# Editing a helical minibinder against a DUF4406 protein

The site on this target, a DUF4406 domain-containing protein from Eubacteriales, poses a problem of mixed chemistry. Its helices display aromatic and aliphatic side chains alongside lysines and glutamates. Covering nonpolar surface generally favors association, but stripping water from a charged group is costly unless the binder supplies a partner for it.

Target sequence: MRVYIAGKITGDPAYKEKFRDAEEALAAIGHETINPACLSLPASCTWHDYMAITLKMLELAEVVCLLPEWKESPGACVEYGYAVAKGKEVVHARHILPEYALNAEAAACPPP

Starting minibinder, 77 residues: SEEELEELIDRFEKFLEARQEAKEKGIELSEEEKALRDRVGEFLAKVILDSSALDEAEVDKKIDELNAAIDKLEAAQ

Predicted structure:
Amino acid sequence: MRVYIAGKITGDPAYKEKFRDAEEALAAIGHETINPACLSLPASCTWHDYMAITLKMLELAEVVCLLPEWKESPGACVEYGYAVAKGKEVVHARHILPEYALNAEAAACPPP
Amino acid sequence: SEEELEELIDRFEKFLEARQEAKEKGIELSEEEKALRDRVGEFLAKVILDSSALDEAEVDKKIDELNAAIDKLEAAQ
């Protein structure tokens, strides 16, 4: 399956590593990945310009994989709304990628 | 217009931040709030993908409608 990786980029200094880790983990379980973190656009490009490219990348995917911080990102929320409207499958990284399950466990619930 | 679109995007961001803060306090998104999130997301994606094909007056009207929907939800709180 082709999987688009959606998550927080602005304000997260580790975003490239997080997207790369998700990309590698998805590839390891047999998926092809579309990783927007690989984009390099001039600083003069607007948020709208960036989103136009990433939404086209998302259209190519059958599945959207949401990184844990995605709700903090307006861009990822736009991608989520679009994916739902287009009937794409949406999955959470913490449910399908073991590396992210440790982070989600620490953030979502205190241990018993 | 681009200015109105940018204002809607900023307002959408603040809406999401407020709902995330409320969710941390145990307040769940209502069905109306979930629908608004999805409507705004879908609309913004359409504008971003097809902006050159869209009538600016219709876009501005939709922006006004979405802002009014946000106003209504904020007033209900």

Everything said here about binding, from contacts to outcomes, comes from computed structure predictions and not from measurement. The starting design has no reliably predicted placement on the target. Each candidate is compared with the working design, meaning the best so far. Edited positions always belong to the binder, and target residues are labelled as such.

## S51->K

The loop edit S51->K is predicted to be harmless, leaving things about where they were. It swaps a small hydroxyl side chain for a long, positive one, but neither version settles convincingly on the target, so there are no contacts to interpret. The starting sequence remains the working design.

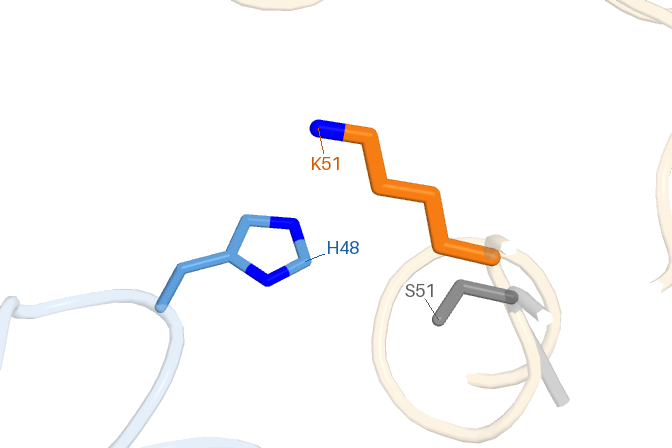
S51->K is shown with target H48, with the old side chain in gray, the new one in orange and the target in blue. Here and below, any dashes link polar atoms that lie close in one sampled model; only those that persist from model to model count as bonds in the text.

## L16->F and G41->F

Combining L16->F in helix 1 with G41->F in helix 2 is predicted to be harmful. Two phenylalanines offer more surface to bury, but rigid rings need matching space. Placement remains uncertain, so the cause is unclear, and both edits are dropped.

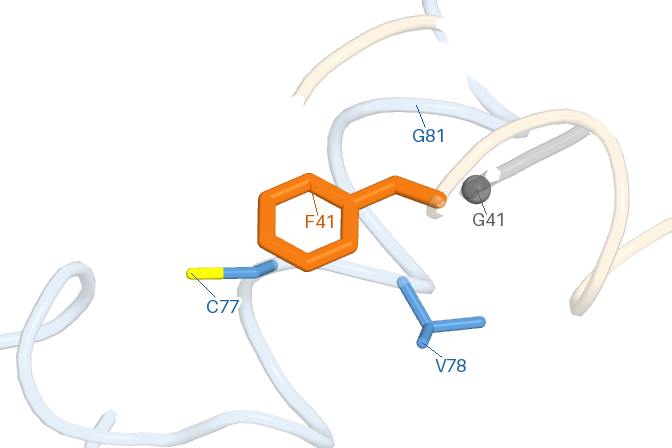
G41->F is shown with target C77, V78 and G81.

## L16->M and L49->F

This candidate pairs L16->M with L49->F and is predicted to be harmful. One leucine, in helix 1, becomes a flexible thioether, and the other, in helix 2, an aromatic ring. With no dependable complex before or after, contacts cannot explain the loss. Neither edit is kept.

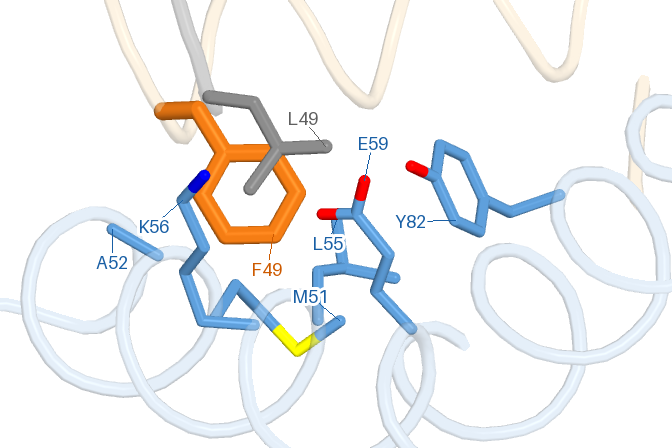
L49->F appears with target M51, A52, L55, K56, E59 and Y82.

## Q20->K and L44->F

Together, Q20->K and L44->F are predicted to be harmful. Helix 1 gains a positive charge and helix 2 a ring, and the binder still finds no clear position. The pair is discarded. So far, adding aromatic bulk has not been enough to define an interface.

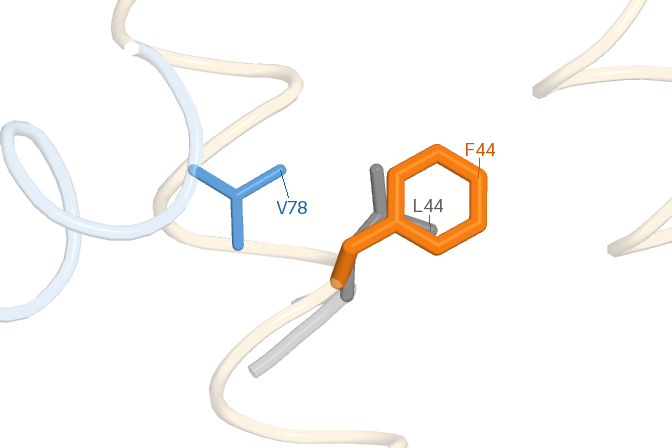
L44->F is drawn beside target V78.

## L44->I

On its own, L44->I is predicted to be helpful. The binder now has a credible placement, with I44 in helix 2 resting against target W47 and V78.

Leucine and isoleucine are isomers, so the difference is mainly shape. Isoleucine branches at the beta carbon, close to the backbone, while leucine and phenylalanine carry their bulk farther out. A reasonable inference is that this nonpolar patch suits bulk held near the helix. This candidate becomes the working design.

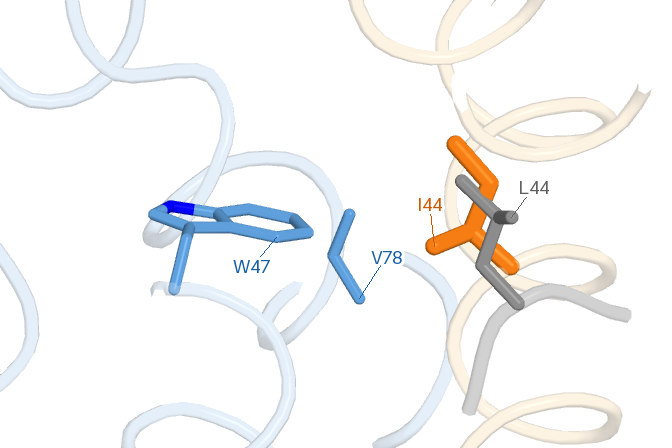
L44->I is shown with target W47 and V78.

## E33->I, D38->N and K46->T

The helix 2 edits E33->I, D38->N and K46->T are predicted to be very helpful as a group. Position 33 has no consistent target contact in either form. N38 lies against target Y80, as D38 did, and T46 grazes target Y82, where K46 had no regular partner. Elsewhere, binder F12 gains contact with target V78, while binder Q20 leaves target E72 and binder E42 leaves target G81.

A neutral amide is generally cheaper to bury against a ring than a carboxylate, which could favor N38. The shifted contacts also suggest a small change in seating, but no single edit can be credited. All three are carried forward.

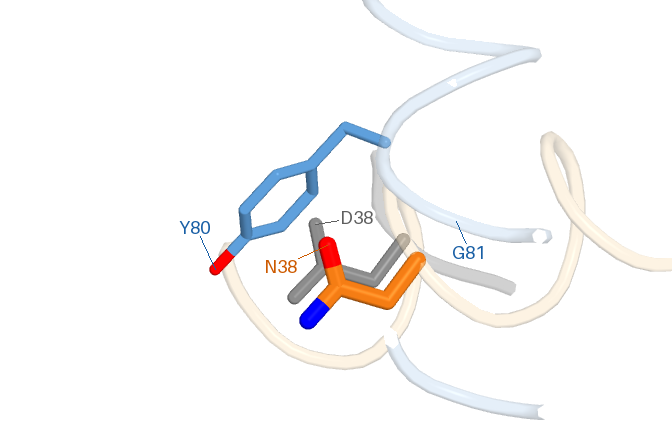
D38->N appears with target Y80 and G81.

## E13->I and A45->W

Making E13->I and A45->W together is predicted to be very harmful. In the working design, binder E13 rests on target P74, and binder A45 fits against target L55 and Y82. After the edits, the complex is no longer reliably predicted.

Tryptophan plausibly overfills a space suited to a methyl group, although the change at position 13 may also contribute. Both are rejected.

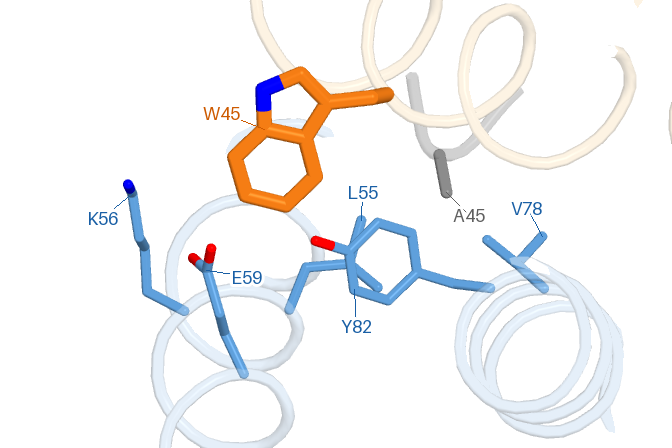
A45->W is drawn with target L55, K56, E59, V78 and Y82.

## N38->R, I48->E and L49->I

The set N38->R, I48->E and L49->I is predicted to be severely harmful. Beforehand, binder N38 meets target Y80, binder I48 covers target H48, M51, A52 and L55, and binder L49 lies against target L55, K56 and Y82. Afterward, no trustworthy placement remains.

Putting a carboxylate into the largely nonpolar surroundings of position 48 is the obvious chemical suspect. However, the long arginine and the altered branching at position 49 also disturb contact positions. The working design stays as it is.

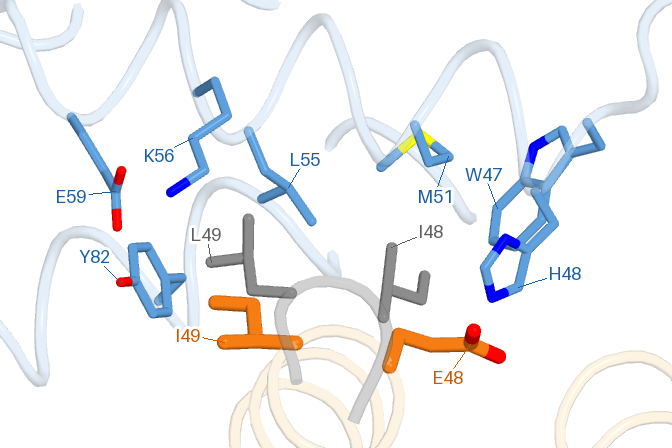
I48->E and L49->I are laid onto the earlier design's pose, with target W47, H48, M51, L55, K56, E59 and Y82.

## L5->A and E42->R

Paired, L5->A and E42->R are predicted to be very harmful. Binder L5 only brushes target H48, and binder E42 leans on target A85, yet replacing them leaves the binding position uncertain.

Arginine may be too bulky or unsuitably charged for that spot, or trimming L5 may weaken the binder's own packing. The contacts do not settle which, and neither edit is retained.

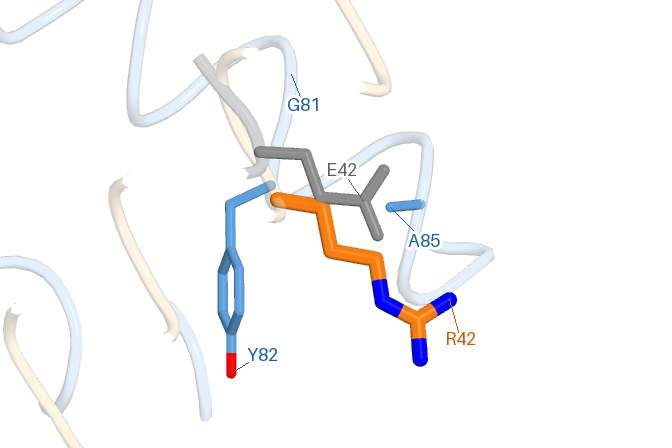
E42->R is shown with target G81, Y82 and A85.

## I9->W, G41->L and I44->L

A candidate carrying I9->W, G41->L and I44->L is predicted to be strongly harmful. In the working design, binder I9 sits on target W47, binder G41 skims target C77, V78 and G81, and binder I44 meets target V78. The candidate loses this defined arrangement.

Glycine lets helices approach closely, so leucine at 41 could wedge them apart, and tryptophan at 9 could crowd target W47. The edit at 44 also undoes an earlier gain. These possibilities cannot be separated, and all three edits are dropped.

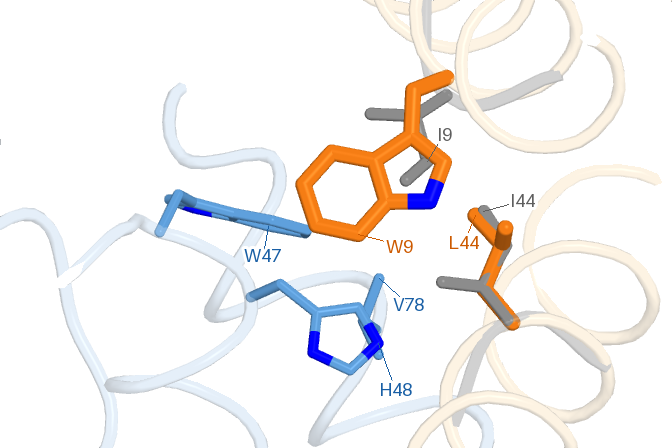
I9->W and I44->L are overlaid on the earlier design's pose, with target W47, H48 and V78.

## T46->S

T46->S is predicted to be harmless, with no clear change either way. Serine keeps the hydroxyl but lacks threonine's methyl group, and the faint contact with target Y82 disappears. That contact therefore seems to contribute little. The working design keeps T46.

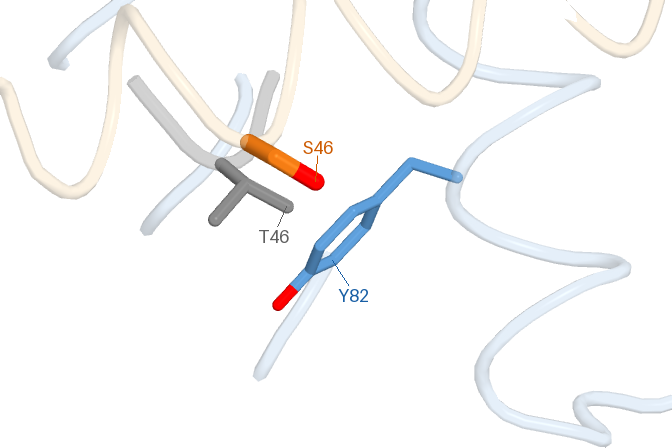
T46->S is drawn beside target Y82.

## K23->D and L49->M

The combination of K23->D and L49->M is predicted to be harmful. Binder K23 sits near the similarly charged target K71, whereas D23 has no lasting target contact. M49 keeps leucine's contacts with target L55, K56 and Y82 and also reaches target E59.

Removing a repulsion and adding a contact both sound favorable, so the contacts alone do not explain this result. Aspartate's poor helix propensity or methionine's flexibility might be the cost. Both edits are set aside.

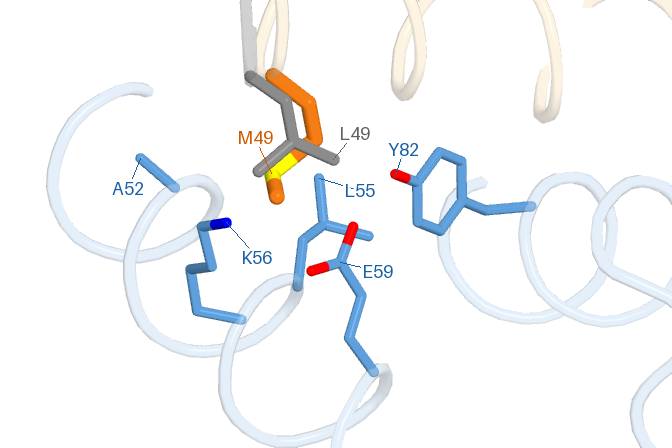
L49->M appears with target A52, L55, K56, E59 and Y82.

## E42->A and E74->K

Introducing E42->A with E74->K is predicted to be helpful. Binder position 42 shifts its contact from target A85 to target G81. Position 74, in helix 3, has no regular target partner before or after.

Alanine favors helices and can sit close to the backbone that a glycine leaves exposed. A preference for a small residue here would also fit the earlier loss with arginine, though neither edit at 42 is tested alone. Both A42 and K74 join the working design.

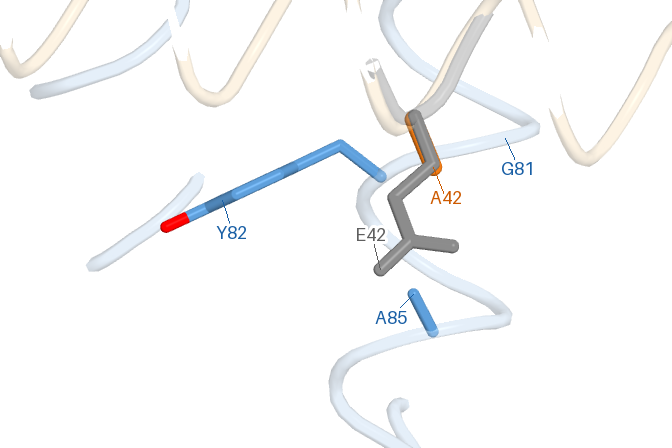
E42->A is shown with target G81, Y82 and A85.

## E7->R and K23->E

The two charge reversals E7->R and K23->E are predicted to be helpful. Position 7 makes no consistent target contact either way. At 23, a lysine close to target K71 gives way to a glutamate that lightly touches it.

Replacing repulsion with attraction is a plausible explanation, but the aspartate candidate also puts a negative charge here and loses ground. Glutamate's longer reach and better helix propensity may matter, or the accompanying edits may make the difference. Both reversals are kept.

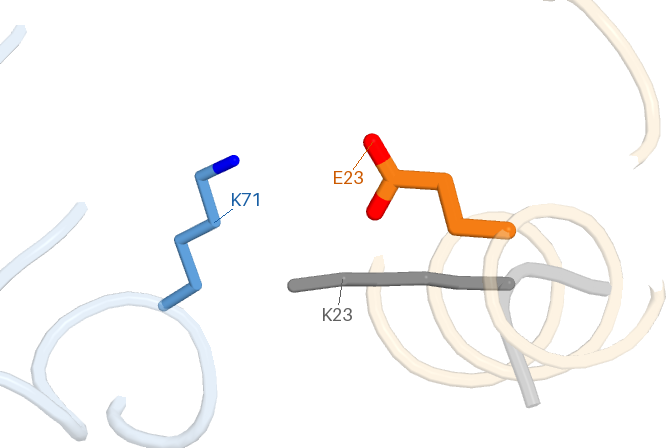
K23->E is drawn with target K71.

## E3->P and K14->D

Taken together, E3->P and K14->D are predicted to be helpful. Neither helix 1 position engages the target consistently, before or after, so direct contacts offer no explanation. Proline is often tolerated in a helix's first turn, and the pair alters the binder's surface charge, so an indirect effect is possible. Both are carried forward.

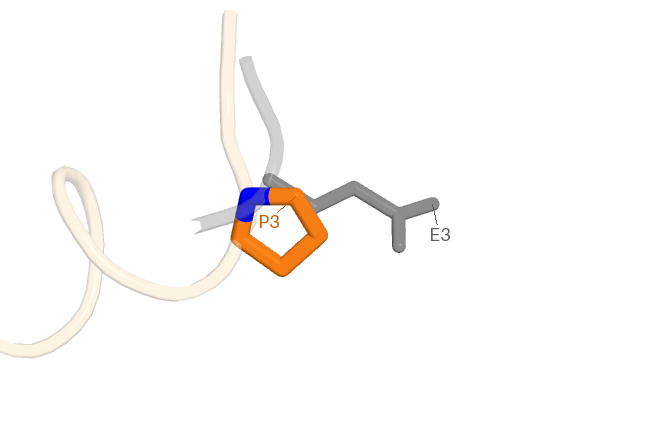
E3->P is shown with no target residue close enough to be drawn.

## E4->R, L5->F and D71->E

As a set, E4->R, L5->F and D71->E are predicted to be harmless, bringing no clear gain. Binder positions 4 and 71 remain without stable target partners, and F5 brushes target H48 just as L5 does. This edge of the interface apparently has room for a ring but makes little use of it. The working design is unchanged.

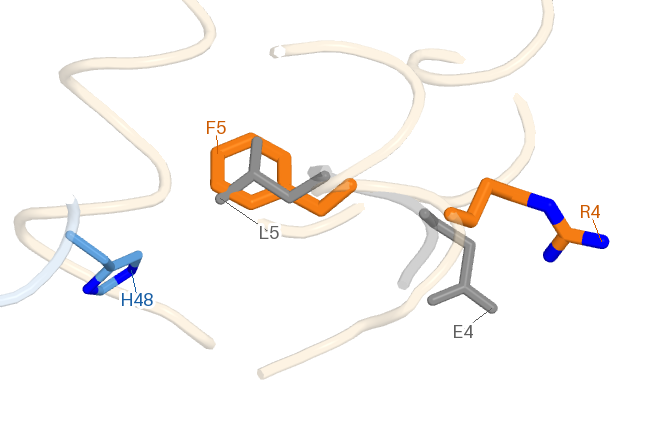
L5->F and E4->R appear with target H48.

## The resulting design

The best design overall is the one reached with E3->P and K14->D, which also carries E7->R, K23->E, E33->I, D38->N, E42->A, L44->I, K46->T and E74->K. It is predicted to be far better than the start, with a confidently modelled interface.

Final sequence: SEPELERLIDRFEDFLEARQEAEEKGIELSEEIKALRNRVGAFIATVILDSSALDEAEVDKKIDELNAAIDKLKAAQ

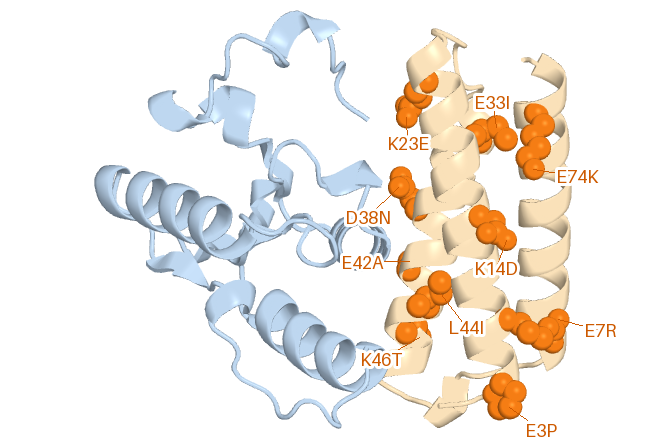
The whole final complex is shown with the target in pale blue, the binder in pale orange and side chains that differ from the start as orange spheres.

## What this target wants from a binder

The predictions favor a closely fitted, mostly nonpolar face built from two helices. On binder helix 2, I48 covers target W47, H48, M51, A52 and L55, while binder L49 meets target L55, K56 and Y82. Isoleucine at 44, against target V78, is the only gain traced to a single edit. Small residues appear to suit the close approaches, with binder A42 on target G81, binder A45 on target L55 and Y82, and glycine retained at 41. Neutral N38 on the binder lies against target Y80.

Helix 1 completes the face, placing binder I9 on target W47, binder F12 on target C77 and V78, and binder E13 and L16 around target P74. At the rim, the predictions favor glutamate at 23, which forms a salt bridge with target K71 in the final model. Binder R19 and R37 remain near that same lysine despite their positive charge, with R37 also resting on target W70; neither is tested.

The predictions argue against bulk at binder positions 41, 42 and 45, charge at 48, and replacing L49 or I44. Most of these warnings come from combined edits, so they are best treated as likely constraints: match the shape of the nonpolar patch first, and keep complementary charge at its edge.